Shaping a nanobody against a Planctomycetaceae histidine kinase

A protein surface that mixes oily and charged side chains poses a chemical problem: a binder has to cover the oily parts without leaving polar groups cut off from both water and a partner. This site, on a histidine kinase sequence from Planctomycetaceae, is such a surface, with leucine, methionine and phenylalanine set among acids, amides and arginines across several strands and loops.

The target sequence: MGFFDRFKSKPAAATVSSADSVARIMVVLECDGDQVLFILLADDGTINRMGTGTEDNREQGLFIGVIDTVAFVTVRSVCSPVLDDWIGGYGDPDAAGKRCKLLVGFQTSAGAELLSQWEYGTESKGPPAEVIAVVKRAVQATEDWYAEQKALSADG

The starting nanobody: QVQLVESGGGLVQAGGSLRLSCAASGSIGGVDIMGWYRQAPGKQRELVAAIFSRENINYADSVKGRFTISRDNAKNTVYLQMNSLKPGDTAVYYCNLLYFSLAGQGDYWGQGTQVTVSS

This is the structural model for those sequences.
């Protein structure tokens, strides 16, 4: 045991920059310990959304669905090579304002998970623009679907 | 894996109160919804209360105004405060956690705790 497993070549590191290999995208935002945004999109049409990412949580229903892949492809299209520099865990020692935790996650077709995790304050330097671009695109791409789900739920 | 441990059930007279607790343990890397379901003998399991956030809480109509769900995120524990209990609240109460991550989702249940309300 042990040494024979070491004959295997090291697999190439998975990257976000190979956008066609990304199969699932997840965004999770917590502020002051409260879940304020959740988005999951996948290449099989999976679409899950909760919250708006804002302090007004009154519209925070969780909806789970399957649609065409347009939303997923749209979000995947903003995943640029620079995101590979931001895989890992990052904290702001000088955080001010509300304490937030952001996770932007990617799963490749081969099952590898690439996580960009941030702890920051809302009145301090936050995650870099290219990480925020994924979050904003995910919100935009799911907004109409989410509004429709909330409207259907309100009709009972 | 996620494990749920319930406590706080028991026997109480009608009009009384009980507080249930459910502590969750396991890996974090996604989002979850915690809640309470109940099942009386011969009946289907029904939602009692679910909490997504401090401002996004769902209650069954039969418990509104009497039951309060809350969550302590630091302890990863959900509570159900049950006031003005009625004999019709007699059931096994189950803690539930619906978990979402990149790898998929999980639907986890506690073993249940008996609540008996005597007239």
């Amino acid at each position: 045991m042990g040494f024979f497993d070491r004959f295997k070549s090291k697999p190439a590191a998975a990257t976000v920059s190979s956008a066609d290999s990304v199969a699932r995208i997840m965004v999770v935002l917590e502020c002051d310990g409260d879940q304020v945004l959740f988005i999951l999109l996948a290449d099989d049409g999976t679409i899950n959304r909760m919250g708006t990412g804002t302090e007004d949580n009154r519209e925070q229903g969780l909806f789970i669905g399957v649609i065409d892949t347009v939303a997923f492809v749209t979000v995947r299209s903003v995943c640029s090579p620079v995101l590979d520099d931001w895989i890992g865990g990052y904290g702001d020692p000088d955080a001010a304002g509300k304490r937030c935790k952001l996770l932007v996650g990617f799963q490749t077709s081969a099952g590898a998970e690439l996580l960009s995790q941030w702890e920051y304050g809302t009145e301090s330097k936050g995650p870099p623009a290219e990480v925020i671009a994924v979050v904003k695109r995910a919100v935009q791409a799911t907004e109409d679907w989410y509004a429709e789900q909330k409207a259907l739920s309100a009709d009972g | 894996q996620v494990q749920l441990v319930e406590s706080g059930g028991g026997l109480v007279q009608a009009g009384g109160s009980l507080r249930l607790s459910c502590a969750a343990s396991g890996s974090i890397g996604g989002v979850d919804i915690m809640g309470w379901y109940r099942q009386a003998p011969g009946k289907q399991r029904e939602l009692v209360a679910a909490i997504f956030s401090r401002e996004n809480i769902n209650y069954a109509d039969s418990v509104k105004g009497r039951f309060t769900i809350s969550r302590d995120n630091a302890k990863n524990t959900v509570y159900l405060q049950m006031n003005s209990l009625k004999p019709g609240d007699t059931a096994v109460y189950y803690c539930n956690l619906l978990y979402f991550s990149l790898a998929g989702q999980g639907d986890y249940w506690g073993q249940g705790t008996q609540v008996t309300v005597s007239s």

All structures and outcomes here are computed, reflecting how good the modelled interface looks, and none has been checked by experiment. Residues are numbered sequentially along each chain, not by an antibody scheme. Each step makes replacements in the reference, meaning the best binder so far, and is judged against it.

1. Q: What does changing leucine 102 to asparagine do in the binder's CDR3 loop? A: It is predicted to be very harmful. Leu102 makes a backbone hydrogen bond to target Arg24 and nestles against Arg24, Ile25, Met26, Gly105, Phe106, Gln107 and Glu113. With asparagine, no reliable binding arrangement emerges. The likely reason is that a polar amide is costly to bury where a hydrocarbon fits. Leucine stays.

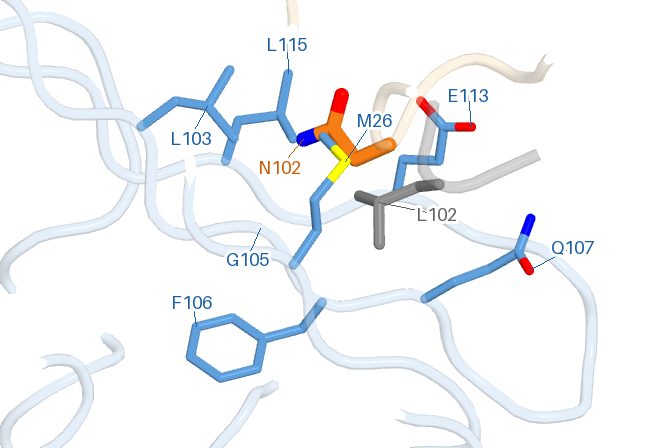
Leucine 102 (old side chain, gray) to asparagine (new, orange), overlaid on the reference pose, with target residues including Met26, Phe106 and Glu113 in blue. In every panel, a dashed line is a polar contact in that particular model; the description keeps to bonds found in a majority of the models.

2. Q: How about glycine 29 to tyrosine and valine 31 to leucine in CDR1, serine 53 to threonine in CDR2, and phenylalanine 100 to isoleucine in CDR3? A: The set is predicted to be helpful and becomes the reference. Where Gly29 only grazes target Met26, Tyr29 lies against Leu103, Leu115 and Gln117. Binder position 31 keeps target Phe38 and trades Gln35 for Leu62, while Thr53 gains a hydrogen bond to target Gln60. Ile100 retains target Phe38 but gives up Leu62 and Ile64, and binder Asp32 and Phe52 lose their backbone hydrogen bonds to target Gln35. The new contacts apparently outweigh the losses, though no single replacement can take the credit.

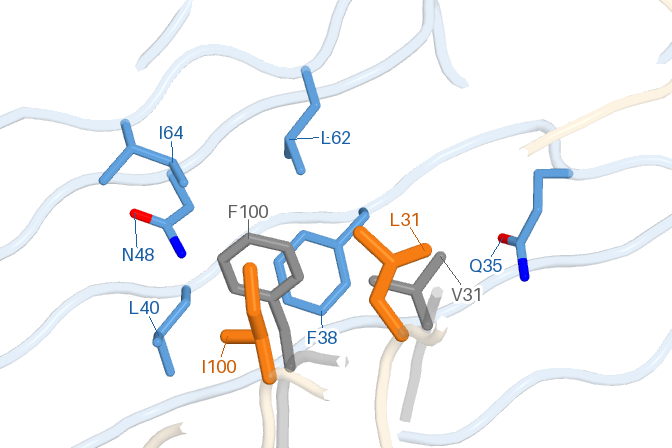
Phenylalanine 100 to isoleucine and valine 31 to leucine, near target Gln35, Phe38, Leu62 and Ile64.

3. Q: What follows from glutamate 55 to tyrosine in CDR2, together with leucine 102 to proline? A: This pair is predicted to be severely harmful and is dropped. Binder Glu55 only brushes target Arg58 and Gln60, whereas Leu102 is closely surrounded, and the variant cannot be placed with confidence. Proline restricts the backbone and lacks an amide hydrogen, so it may disturb the bond to target Arg24, but the tyrosine could also contribute.

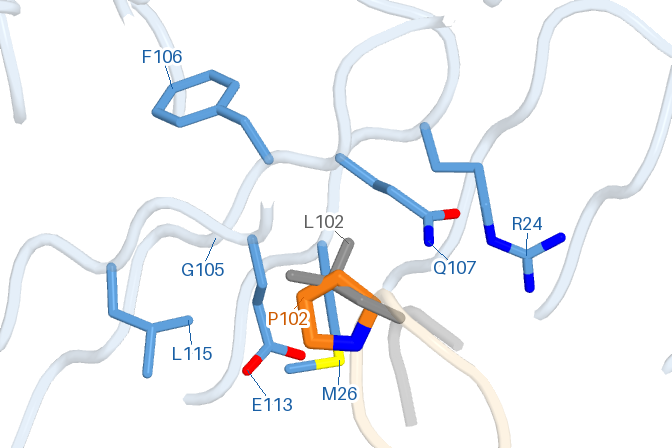
Leucine 102 to proline, with target Arg24, Met26, Phe106 and Glu113.

4. Q: What if glycine 30 to alanine, serine 101 to alanine, leucine 102 to arginine and glycine 104 to asparagine come together? A: The prediction is strongly harmful, so the reference stands. Binder Gly30, Ser101 and Gly104 make only glancing contact beforehand, and no convincing complex forms afterwards. A long, charged arginine may suit the leucine's niche poorly, and either glycine may leave no room for a side chain. These possibilities cannot be separated here.

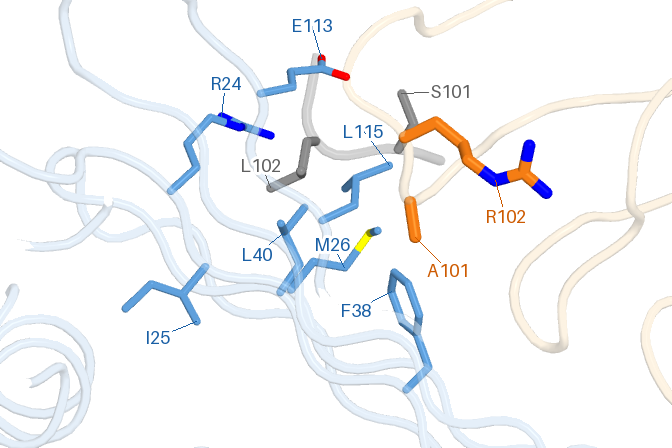
Leucine 102 to arginine and serine 101 to alanine, overlaid on the reference pose beside target Arg24, Met26 and Leu40.

5. Q: How does glycine 30 to serine fare alone? A: It is predicted to be very harmful. Gly30 skims target Met26, Val28 and Phe38, yet adding even this small side chain leaves the binder without a dependable pose. Perhaps space is tight, or CDR1 needs a backbone shape that glycine adopts most easily. Glycine is kept, a reminder that light contact need not mean freedom to vary.

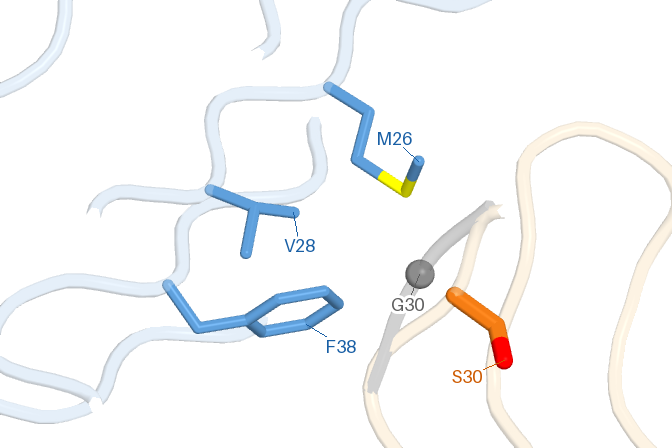
Glycine 30 to serine, facing target Met26, Val28 and Phe38.

6. Q: What happens when aspartate 32 to lysine reverses a charge in CDR1? A: The reversal is predicted to be helpful and is carried forward. The aspartate has no steady partner, but Lys32 forms a salt bridge with target Glu30 and a backbone hydrogen bond to Gln35. Binder Phe52 regains its own backbone bond to that glutamine, while Arg54 and framework Asn73 settle against target Asp34 and Gly33, respectively. In exchange, Phe52 leaves target Met50, and binder Asn56 loses its bond to the target's Gln60 backbone. A positive charge plausibly suits this acidic stretch.

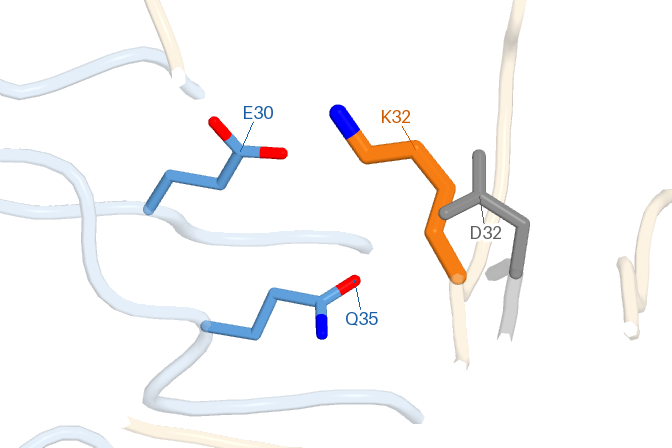
Aspartate 32 to lysine, alongside target Glu30 and Gln35.

7. Q: And a charge reversal in CDR2, glutamate 55 to arginine? A: This one is predicted to be harmless, with no clear gain, and is not adopted. The glutamate rests against target Asn57, while the arginine merely skirts the target's Glu55, Asp56 and Asn57. Binder Asn56 recovers its bond to target Gln60, but the new charge forms no salt bridge, which may be why little changes.

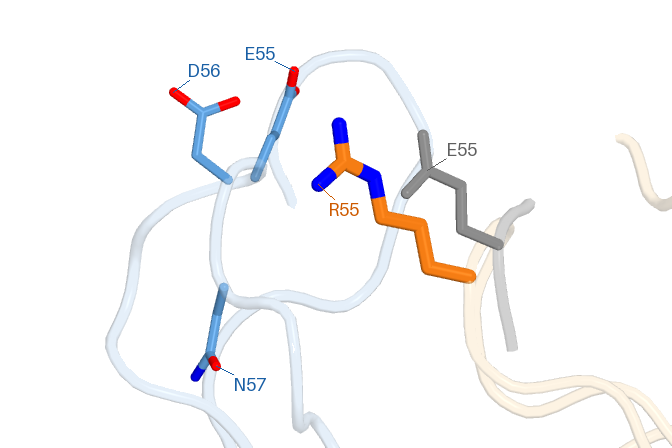
Binder glutamate 55 to arginine, near the target's Glu55, Asp56 and Asn57.

8. Q: What comes of changing phenylalanine 52 to asparagine, threonine 53 to histidine, arginine 54 to lysine and glutamate 55 to asparagine? A: The rewritten CDR2 is predicted to be harmful and is set aside. Position 52 loses its backbone bond to target Gln35 and its contact with Leu62. Arg54's salt bridge and backbone bond to target Asp34 disappear, with the lysine lying against Gln60 instead. His53 does meet target Gln35 and Met50, and Asn55 hydrogen bonds to target Asp34, but these gains seem too small to compensate.

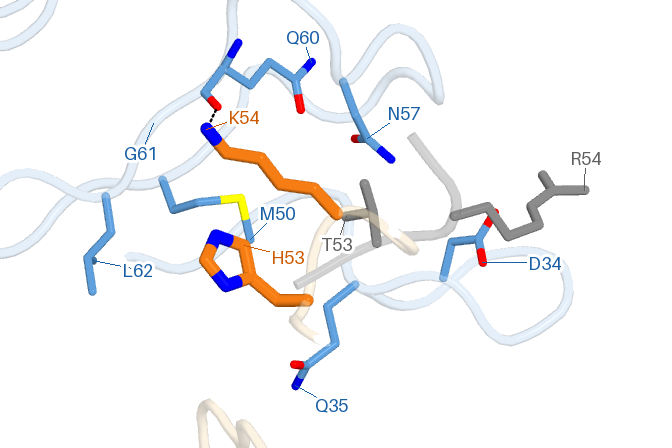
Threonine 53 to histidine and arginine 54 to lysine, with target Asp34, Gln35, Met50 and Gln60.

9. Q: How do leucine 31 to isoleucine and lysine 32 to arginine compare with the reference? A: Together they are predicted to be harmful, and neither is kept. Ile31 holds target Phe38 but loses Gln35 and Leu62. Arg32 finds no lasting partner, so the salt bridge to target Glu30 and the backbone bond to Gln35 both go. Since oiliness and charge are preserved, side-chain shape probably matters at one or both positions.

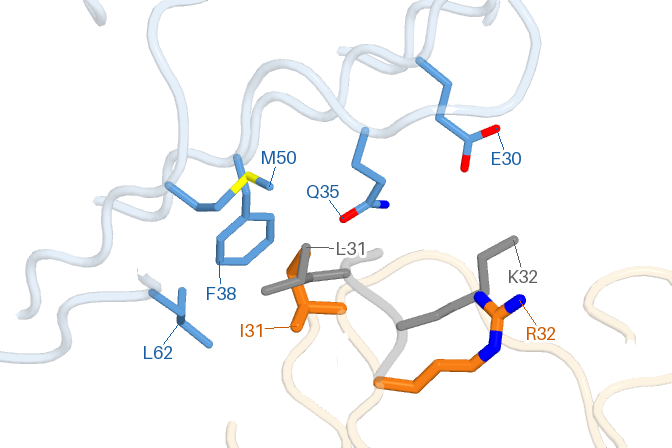
Leucine 31 to isoleucine and lysine 32 to arginine, beside target Glu30, Gln35, Phe38 and Leu62.

10. Q: What is the effect of tyrosine 29 to phenylalanine? A: Removing the hydroxyl is predicted to be harmless. Both rings lie against target Leu103, Leu115 and Gln117, suggesting that the ring provides the contact and the hydroxyl adds little. With no advantage to switching, tyrosine remains.

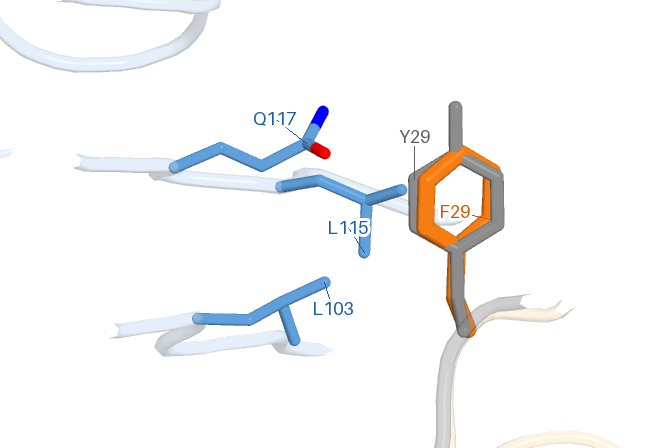
Tyrosine 29 to phenylalanine, against target Leu103, Leu115 and Gln117.

11. Q: Where does phenylalanine 52 to isoleucine lead? A: The replacement is predicted to be helpful and joins the reference. The backbone bond to target Gln35 survives, while the side chain shifts its contact from Leu62 to Met50. Binder Thr53 now presses on target Gln35 and Met50, and binder Glu55 on target Arg58. The smaller hydrophobic group may let the whole loop sit more snugly.

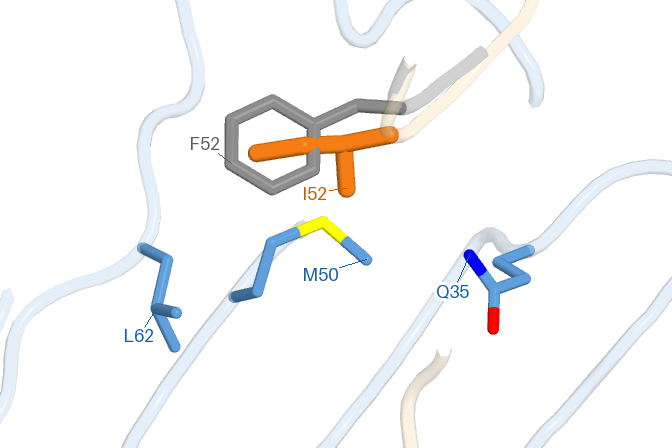
Phenylalanine 52 to isoleucine, with target Gln35, Met50 and Leu62.

12. Q: What about tyrosine 99 to leucine with leucine 102 to valine, both in CDR3? A: Predicted to be helpful, this pair gives a new reference. Position 99 has no steady target contact before or after, and Val102 keeps the leucine's neighbors and its backbone bond to target Arg24. Elsewhere, binder Thr53 gains packing against target Gln60. The contacts do not really explain the improvement or show which replacement is responsible.

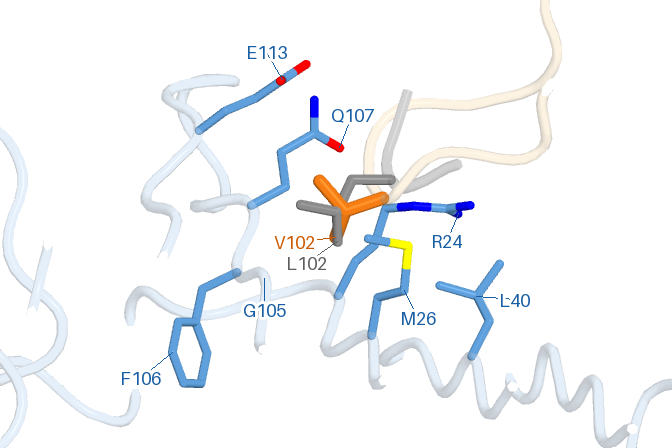
Leucine 102 to valine, among target Arg24, Met26, Phe106, Gln107 and Glu113.

13. Q: How does the design respond to glycine 30 to arginine, leucine 31 to isoleucine, serine 101 to histidine and valine 102 to alanine? A: The combination is predicted to be highly harmful and is discarded. No trustworthy pose remains from which to read new contacts. Losing Gly30 is a suspect, given step 5, and alanine may underfill the space that Val102 occupies beside target Met26 and Phe106. The other replacements could share the blame.

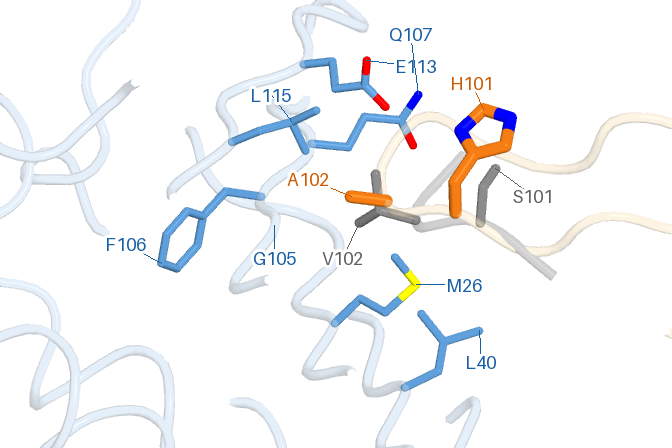
Valine 102 to alanine and serine 101 to histidine, near target Met26, Leu40 and Phe106.

14. Q: What does serine 101 to alanine do by itself? A: It is predicted to be harmless, and the reference is unchanged. Either residue sits just at the edge of target Arg24, Met26 and Leu40, so the hydroxyl appears dispensable. This hints that the trouble in step 4 lies with its other replacements.

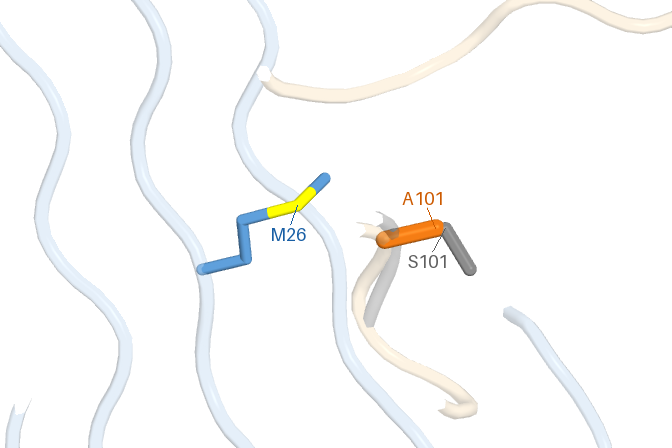
Serine 101 to alanine, next to target Met26.

15. Q: What results from leucine 31 to aspartate plus asparagine 56 to tyrosine? A: They are predicted to be very harmful and are not retained. In the reference, Leu31 covers target Gln35, Phe38, Met50 and Leu62, and binder Asn56 bonds to the target's Gln60 backbone. The variant yields no credible complex. Placing a negative charge on that largely oily patch is a likely cause, although the bulky tyrosine is not tested alone.

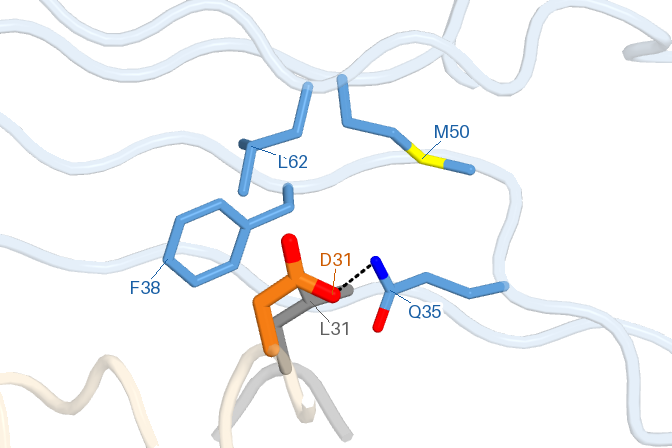
Leucine 31 to aspartate, facing target Gln35, Phe38, Met50 and Leu62.

The best design overall is the one from step 12, whose predicted interface is confident and far better than the starting one.

Its sequence: QVQLVESGGGLVQAGGSLRLSCAASGSIYGLKIMGWYRQAPGKQRELVAAIITRENINYADSVKGRFTISRDNAKNTVYLQMNSLKPGDTAVYYCNLLLISVAGQGDYWGQGTQVTVSS

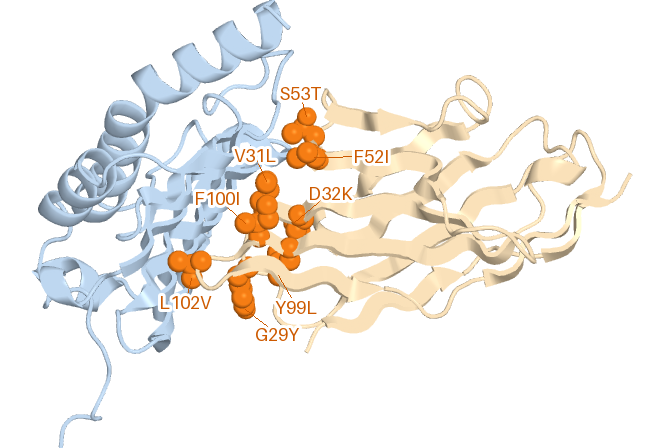
The final complex, with the target in pale blue, the binder in pale orange and side chains that differ from the start as orange spheres.

For this target, the predictions favor well-fitted hydrophobic side chains bordered by specific polar contacts. Binder position 102 suits valine or leucine, with a backbone bond to target Arg24. Leu31 and Ile100 cover target Phe38, an aromatic ring at binder position 29 lies against target Leu115 and Gln117, and isoleucine is preferred to phenylalanine at binder position 52. On the polar side, binder Lys32 and Arg54 pair with target Glu30 and Asp34. Binder positions 32 and 52 make backbone bonds to target Gln35, Thr53 and Asn56 bond to target Gln60, and Asn73 bonds to target Gly33.

The predictions argue against replacing binder Gly30 or putting a polar group at position 102. With less certainty, because these replacements come in combinations, they also disfavor proline or alanine at 102, aspartate or isoleucine at 31, and arginine at 32. Positions 55 and 101 tolerate the single replacements tried, but gain nothing from them.